Edits to a minibinder against a Bathyarchaeota acetyltransferase

The target is an acetyltransferase (GNAT) family protein from unclassified Candidatus Bathyarchaeota.

Target sequence: MAIPPLRNGSMQIVKETSGCQTLYRLIDGEVDQPLGRAVISENDGQVRFHTLYVEPGWRGRGYRKALMKAVLREGGDKIISLCTGFGNVPFFERYGFEITEATDTLVFMKRGSLKP

Starting binder sequence: MSEVLKKFKEFIAKAPEKERDELFEDMLKLFKKGKPTLKEVEKVLAKYAKPIEEKMKDPWMHANAYLFLRENL

Modelled complex:
């Protein structure tokens, strides 16, 4: 009962680009600090996904999905690659990523794609 | 070789001091035996990944550190 509303319609994703790197910050209007982020870089028309994070107290609210959709809205026509832990595989597979390589502790995945 | 370790030390500079220093010491020991394999560096990184990632709010530090080393070895 004391938990804030799960979704109040005030959620925003603020994009900031510096050089080849873009930071997507998820901000809820009631919270002064960002609740999550995604970080990508782009080189030669290909995207590398570096970070996807949501604060633990705010998980389960569709925030990772919102961050992923923001990334794909702008980069979804490009090849996107990443390296992550095995626990993230089901999430990324939902968005069209496929495993391309695995090590003992890490998984490489690629989403890709539509050429112009 | 020492150039790769110097850059790696800078790469992890913002990690929590205790885990950062232990990680670097283990990596230094590994490099002193000659050029390490990717499996060897992955094993060292995995030892520290969970504690560092919990404190840094960056669940991808392990993967990003591995990629850094893979690209620079």
């Amino acid at each position: 009962m004391a938990i804030p509303p799960l979704r109040n319609g005030s959620m925003q994703i603020v994009k900031e680009t510096s050089g080849c790197q873009t930071l997507y910050r998820l901000i809820d209007g009631e919270v002064d600090q960002p609740l999550g982020r995604a970080v990508i870089s782009e080189n030669d028309g290909q995207v590398r996904f570096h970070t996807l994070y949501v604060e633990p107290g705010w998980r389960g609210r569709g925030y990772r999905k919102a961050l992923m959709k923001a990334v794909l809205r702008e980069g979804g026509d490009k090849i996107i690659s990443l390296c992550t832990g095995f626990g993230n595989v089901p999430f990324f597979e939902r968005y069209g990523f496929e495993i391309t390589e695995a090590t003992d502790t890490l998984v490489f995945m690629k989403r890709g794609s539509l050429k112009p | 070789m020492s150039e790769v370790l110097k850059k790696f030390k800078e790469f992890i500079a913002k990690a929590p001091e205790k885990e950062r220093d232990e990680l670097f010491e283990d990596m230094l020991k590994l490099f002193k035996k000659g050029k390490p394999t990717l499996k060897e560096v992955e094993k060292v990184l995995a030892k520290y990944a969970k504690p560092i990632e919990e404190k840094m709010k960056d669940p991808w530090m392990h993967a990003n550190a591995y990629l850094f080393l893979r690209e620079n070895l």

All structures and binding effects described here are computed, not measured.

1. The first mutant combines Asp58Trp and Leu67Met and comes out ahead of the starting design in the prediction. In the binder's fourth helix, Leu67 lies against target Phe108, while the flexible Met67 also reaches target Cys83, which may improve the nonpolar fit. In the preceding loop, Asp58 only grazes target Arg37 and Thr51, and Trp58 finds no lasting partner. Binder Pro59 now meets those target residues, while binder Lys57 leaves target Tyr53. This mutant becomes the template.

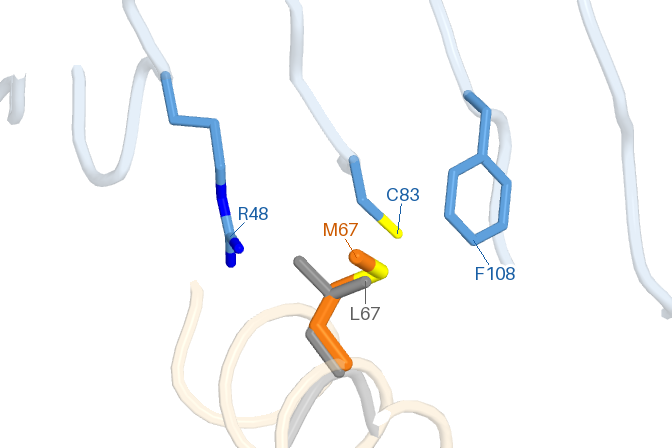
Leu67Met beside target Arg48, Cys83 and Phe108, with the old side chain in gray, the new one in orange and target residues in blue. The close-ups each come from a single predicted structure, whose polar contacts are dashed; the text goes by what most predictions agree on, which may be fewer bonds.

2. Trp60Glu with Arg70Tyr gives a large predicted loss. The template's loop residue Trp60 rests against target Phe49, His50, Thr51, Thr84 and Phe92, and its Arg70, in the fourth helix, forms a salt bridge with target Glu101 and touches Phe108. The mutant cannot be placed reliably. Putting a charge in a partly aromatic site and removing an ion pair are both plausible causes.

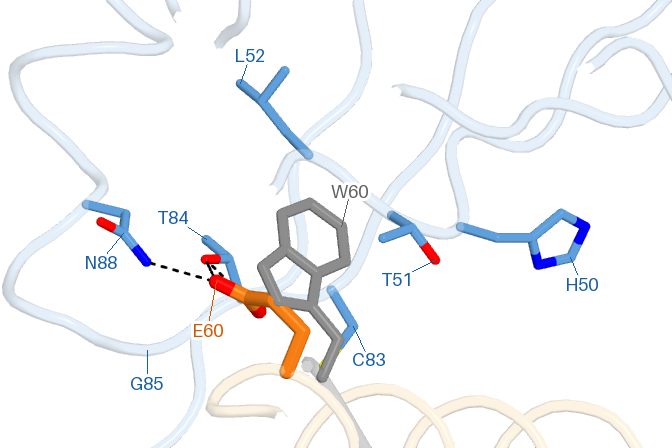
Trp60Glu near target His50, Thr51, Leu52 and Thr84.

3. With His62Lys and Met67Trp, both in the fourth helix, predicted affinity increases. Lys62 keeps the histidine's hydrogen bond to target Thr105 and its contact with Leu106, though it no longer nestles against Thr105. Trp67 extends beyond target Cys83 and Phe108 to Arg48, Ser81 and Leu82, suggesting that a broad ring suits this stretch of sheet. Binder Trp60 gains contact with target Leu82 and a hydrogen bond to Thr84, while the binder's other contacts from trial 1 at Lys57 and Pro59 revert. Both edits enter the template.

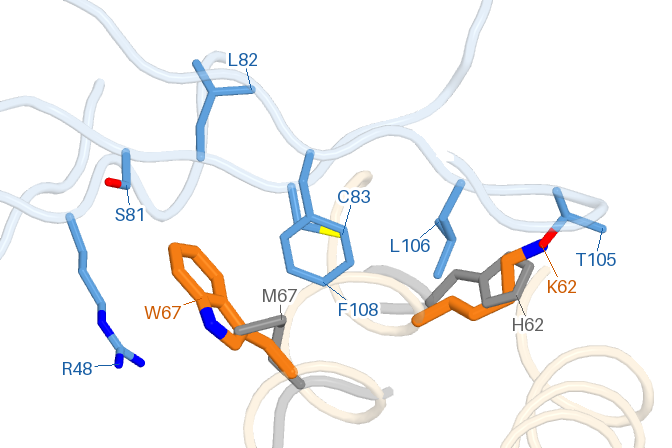
Met67Trp and His62Lys with target Arg48, Ser81, Leu82, Cys83, Thr105, Leu106 and Phe108.

4. Trp58Asp, Trp60Phe and Trp67Met together leave predicted affinity about unchanged. Asp58 hydrogen-bonds to target Thr51, which the tryptophan only brushes. Phe60 gives up target Phe49, Leu82 and the hydrogen bond to Thr84, but picks up Leu52 and Cys83. Met67 loses target Ser81 and Leu82. Gains in the loop may offset thinner coverage by the helix, and the template is retained.

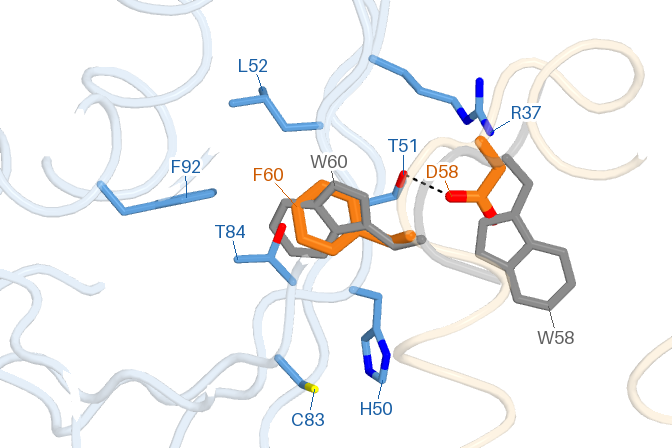
Trp60Phe and Trp58Asp with target His50, Thr51, Leu52, Thr84 and Phe92.

5. The mutant carrying Pro59Glu and Asn64Gln falls far behind in the prediction. In the template, Pro59 in the loop leans on target Tyr53, and Asn64 in the fourth helix hydrogen-bonds to the backbone of target His50. No dependable binding geometry emerges. Glutamate may loosen a loop that proline stiffens, and the longer glutamine may overshoot the backbone partner.

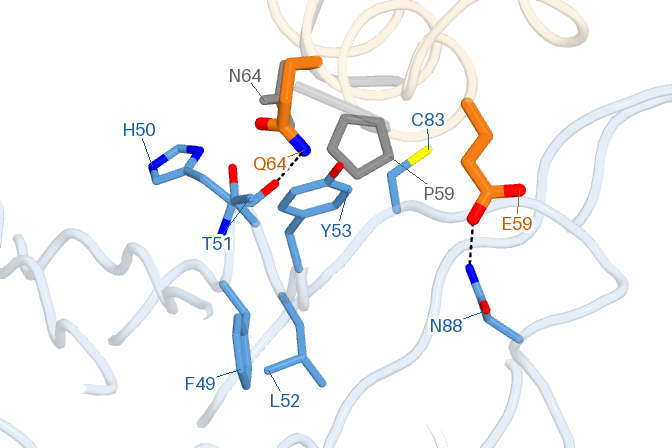
Asn64Gln and Pro59Glu near target His50, Thr51 and Tyr53.

6. Lys57Arg, Ala63Gly and Asn64Gln produce a steep drop in predicted affinity. The template's loop residue Lys57 pairs with target Glu55, lies along Tyr53 and bonds through its backbone to Arg37, while binder Ala63 touches target Cys83. The mutant's position is uncertain. Arginine preserves the charge, but glycine removes a methyl group and can destabilize a helix. Gln64 recurs from trial 5, making it a suspect, though it is not tested alone.

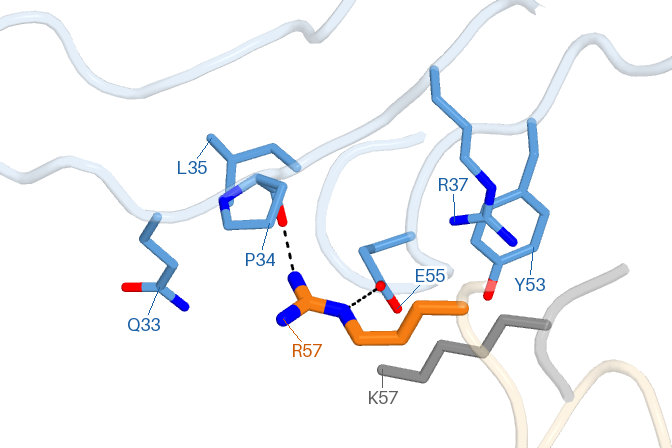
Lys57Arg near target Arg37, Tyr53 and Glu55.

7. For Ala63Val, Tyr66Phe and Arg70Met, all in the fourth helix, the predicted loss is large. Tyr66 in the template covers target Thr103, Leu106 and Phe108, and phenylalanine removes only its hydroxyl. Valine may crowd target Cys83, and methionine cannot form the salt bridge to target Glu101. With no trustworthy model of the complex, these explanations remain tentative.

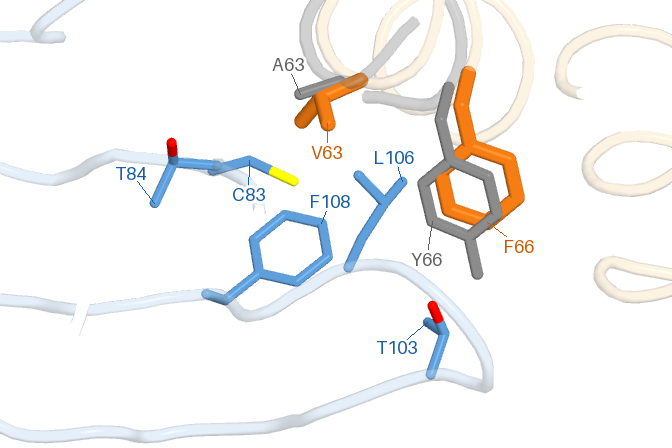
Tyr66Phe and Ala63Val, overlaid on the template's pose, near target Cys83, Thr103, Leu106 and Phe108.

8. Predicted affinity decreases sharply with Glu42Thr and Pro59His. From the third helix, the template's Glu42 hydrogen-bonds to target Thr103 and Thr105, including the backbone of the latter, despite the nearby negative charge of Asp104. The mutant has no well-defined placement. Threonine is probably too short to maintain these bonds, and histidine removes the proline that meets target Tyr53.

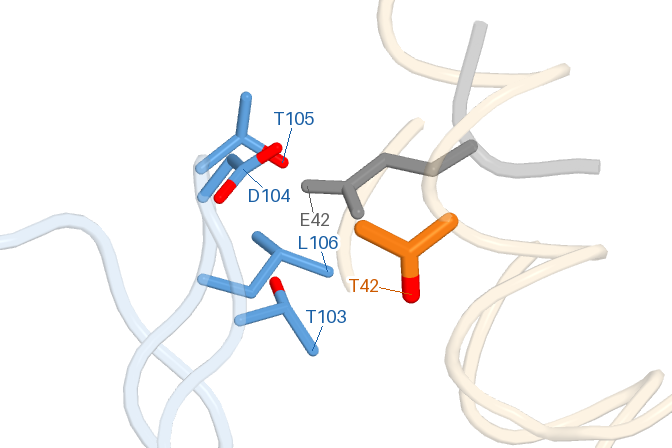
Glu42Thr beside target Thr103, Asp104, Thr105 and Leu106.

9. A mutant with Glu42Asn, Tyr66Trp and Trp67Phe comes out well behind the template in the prediction. Its contacts cannot be assigned with confidence. Asparagine is shorter than glutamate and offers no charge to the hydroxyls of target Thr103 and Thr105. The bulkier Trp66 may fit poorly against target Leu106 and Phe108, while Phe67 would cover less of the sheet than tryptophan.

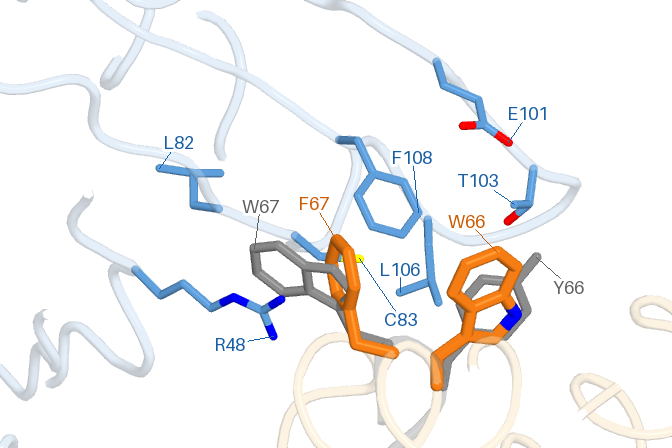
Trp67Phe and Tyr66Trp, superimposed on the template's pose, with target Arg48, Leu82, Cys83, Leu106 and Phe108.

10. The loop edits Trp58Leu and Pro59Tyr bring a large predicted loss. The modelling does not settle on a bound arrangement. Trp58 has little contact to lose, so suspicion falls on replacing Pro59, which touches target Tyr53 and may position the neighboring binder Trp60. Trials 5 and 8 fit this reading, although each includes another edit.

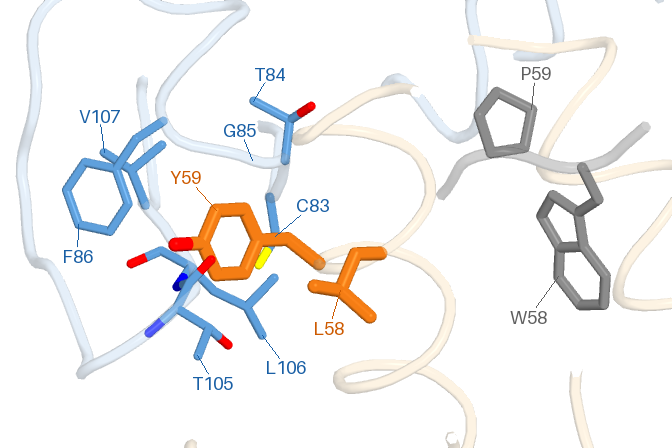
Pro59Tyr and Trp58Leu, laid onto the template's pose, with target Cys83, Thr84, Phe86 and Leu106.

11. Glu42Phe, Arg70Lys and Glu71Asp lower predicted affinity greatly. Glu71, near the end of the template's fourth helix, forms a salt bridge with target Arg48. The mutant cannot be located on the target with any certainty. The Phe42 side chain cannot replace the hydrogen bonds to the target's threonines, while Lys70 and Asp71 keep their charges but may lack the reach or geometry for target Glu101 and Arg48.

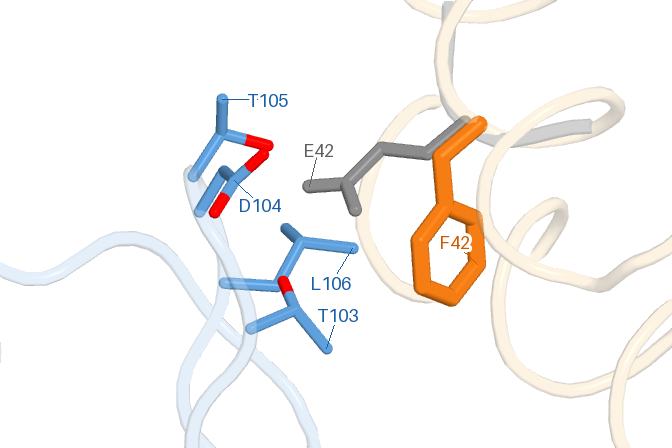
Glu42Phe, overlaid on the template's pose, beside target Thr103, Asp104 and Thr105.

12. Pairing Arg70Phe with Glu71Asp leaves the mutant far behind in the prediction. The complex is again unresolved. Phenylalanine might lie against target Phe108 but cannot pair with Glu101, and aspartate draws its charge back from target Arg48. With binder Glu42 intact here, the result suggests that the charged end of the helix matters in its own right.

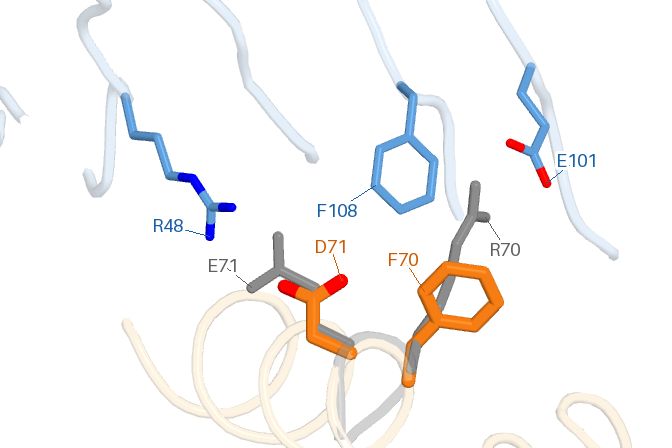
Arg70Phe and Glu71Asp, placed on the template's pose, with target Arg48, Glu101 and Phe108.

13. With Trp58Gln and Trp60Leu, predicted affinity decreases markedly. Gln58, like the tryptophan, only skims the target. Leu60 retains contact with target Thr84 but loses the hydrogen bond to it, along with Phe49, His50, Thr51, Leu82 and Phe92. Since phenylalanine is tolerated in trial 4, this site appears to need an aromatic ring, with nonpolar character alone being insufficient.

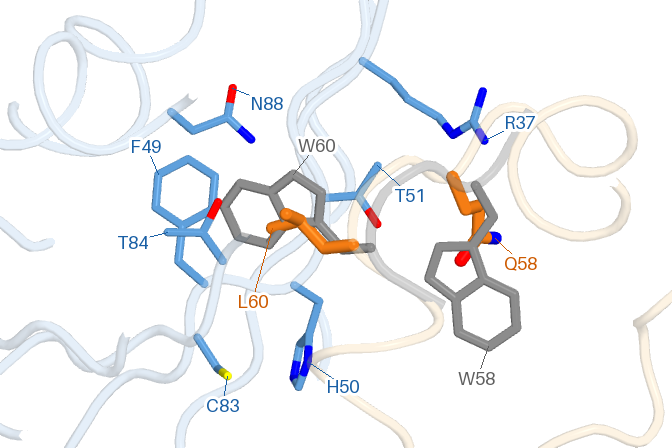
Trp60Leu and Trp58Gln near target Arg37, Phe49, His50, Thr51 and Thr84.

14. Lys62His and Asn64Leu result in a large predicted loss. His62 still touches target Leu106 but here lacks the hydrogen bond to Thr105. Leu64 rests against target His50 without bonding to its backbone. Binder Trp60 loses target Leu82, and new contacts from binder Trp58 and Pro59 to target Thr51 do not compensate. Because the starting design accommodates His62, losing the asparagine is the likelier cause.

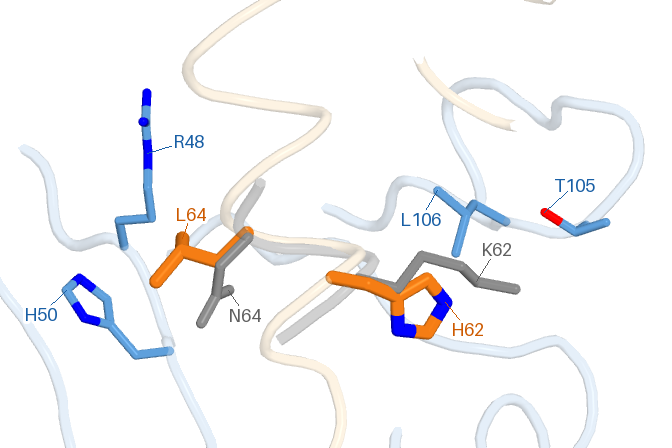
Lys62His and Asn64Leu with target Arg48, His50, Thr105 and Leu106.

15. The combination of Ala63Ser and Glu71Ile comes out far behind in the prediction. It yields no credible bound structure. Serine puts a hydroxyl where a methyl group meets target Cys83, and isoleucine abolishes the salt bridge to target Arg48. Either change could account for the result.

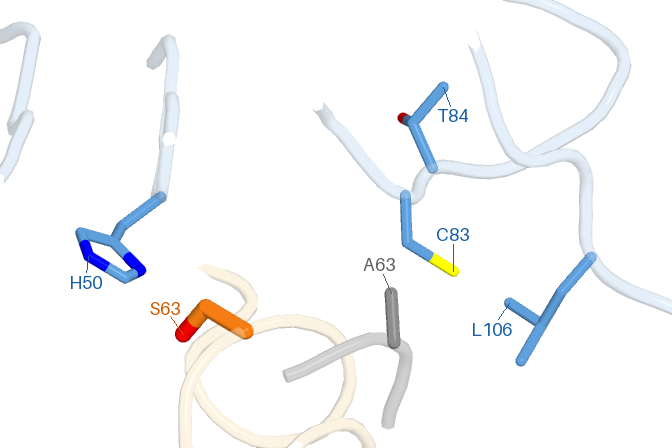
Ala63Ser, superimposed on the template's pose, near target His50, Cys83, Thr84 and Leu106.

16. Trp58Asp, Trp60Phe and Met61Trp give a predicted gain. Asp58 again hydrogen-bonds to target Thr51. Phe60 sits against target His50, Thr51, Leu52, Thr84 and Phe92, giving up Phe49, Leu82 and the tryptophan's hydrogen bond. Neither Met61 nor Trp61, at the start of the fourth helix, holds a stable contact with the target, so contacts do not explain any effect of that edit. The mutant differs from that of trial 4 in having both Trp61 and Trp67, and either may supply the advantage. It becomes the template.

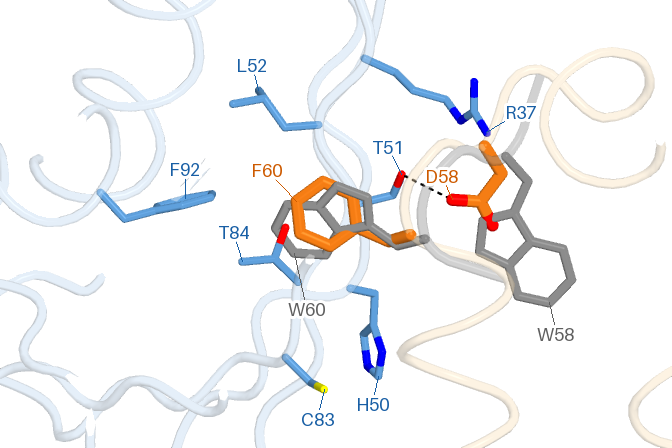
Trp60Phe and Trp58Asp among target Arg37, His50, Thr51, Leu52, Thr84 and Phe92.

17. Asp58Phe, Lys62Met and Glu71Gln cause a large decrease in predicted affinity. The mutant's binding mode is undetermined. Phenylalanine cannot keep the side-chain hydrogen bond to target Thr51, methionine is a poor partner for the hydroxyl of target Thr105, and glutamine has no charge to offer target Arg48. Earlier templates do without Asp58, so the other edits may matter more.

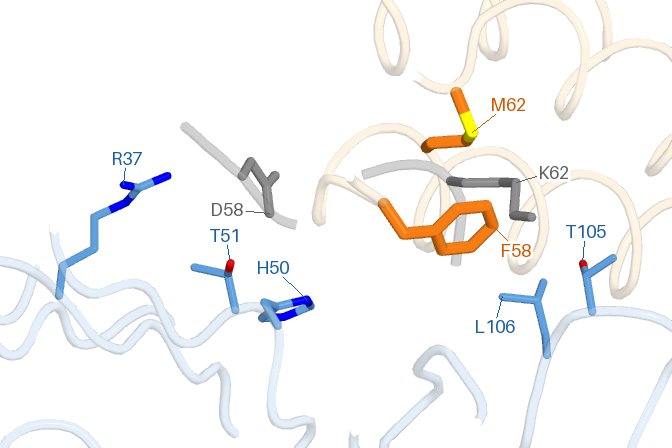
Asp58Phe and Lys62Met, overlaid on the template's pose, near target Thr51, Thr105 and Leu106.

The best design is the mutant from trial 16, which comes out far ahead of the start in the prediction and has a confidently modelled interface. Its net edits are Trp60Phe, Met61Trp, His62Lys and Leu67Trp.

Final binder sequence: MSEVLKKFKEFIAKAPEKERDELFEDMLKLFKKGKPTLKEVEKVLAKYAKPIEEKMKDPFWKANAYWFLRENL

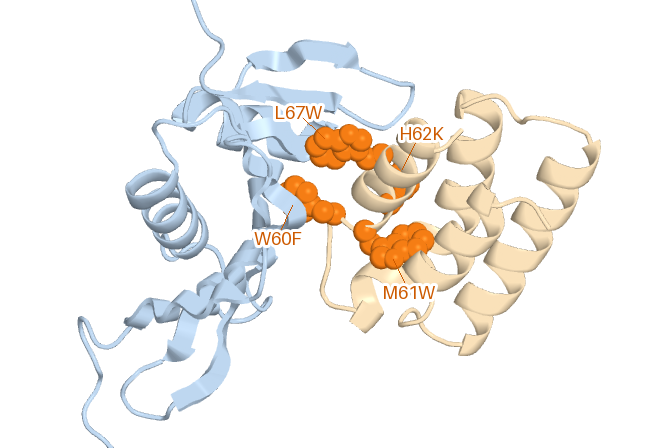
The final complex, with the target in pale blue, the binder in pale orange and side chains that differ from the start as orange spheres.

Against this target, the predictions favor aromatic anchors on the binder's loop and fourth helix: phenylalanine or tryptophan at position 60 against target His50, Thr51 and Phe92, and tryptophan at 67 across target Arg48, Ser81 to Cys83 and Phe108. They also favor keeping binder Pro59 at target Tyr53, the small Ala63 at target Cys83 and Tyr66 at target Leu106 and Phe108.

Around these, the preferred polar side chains have a matching length and charge. Binder Lys57, Arg70 and Glu71 pair with target Glu55, Glu101 and Arg48, respectively. Binder Asn64 bonds to the backbone of target His50, and binder Glu42, Asp58 and Lys62 bond to target threonines, although position 58 also accepts tryptophan.

The predictions disfavor leucine or glutamate at binder position 60, replacing Pro59, Ala63 or Asn64, and shortening or neutralizing Glu42, Arg70 or Glu71. Every mutant carries several edits, so each of these preferences is an inference from combinations.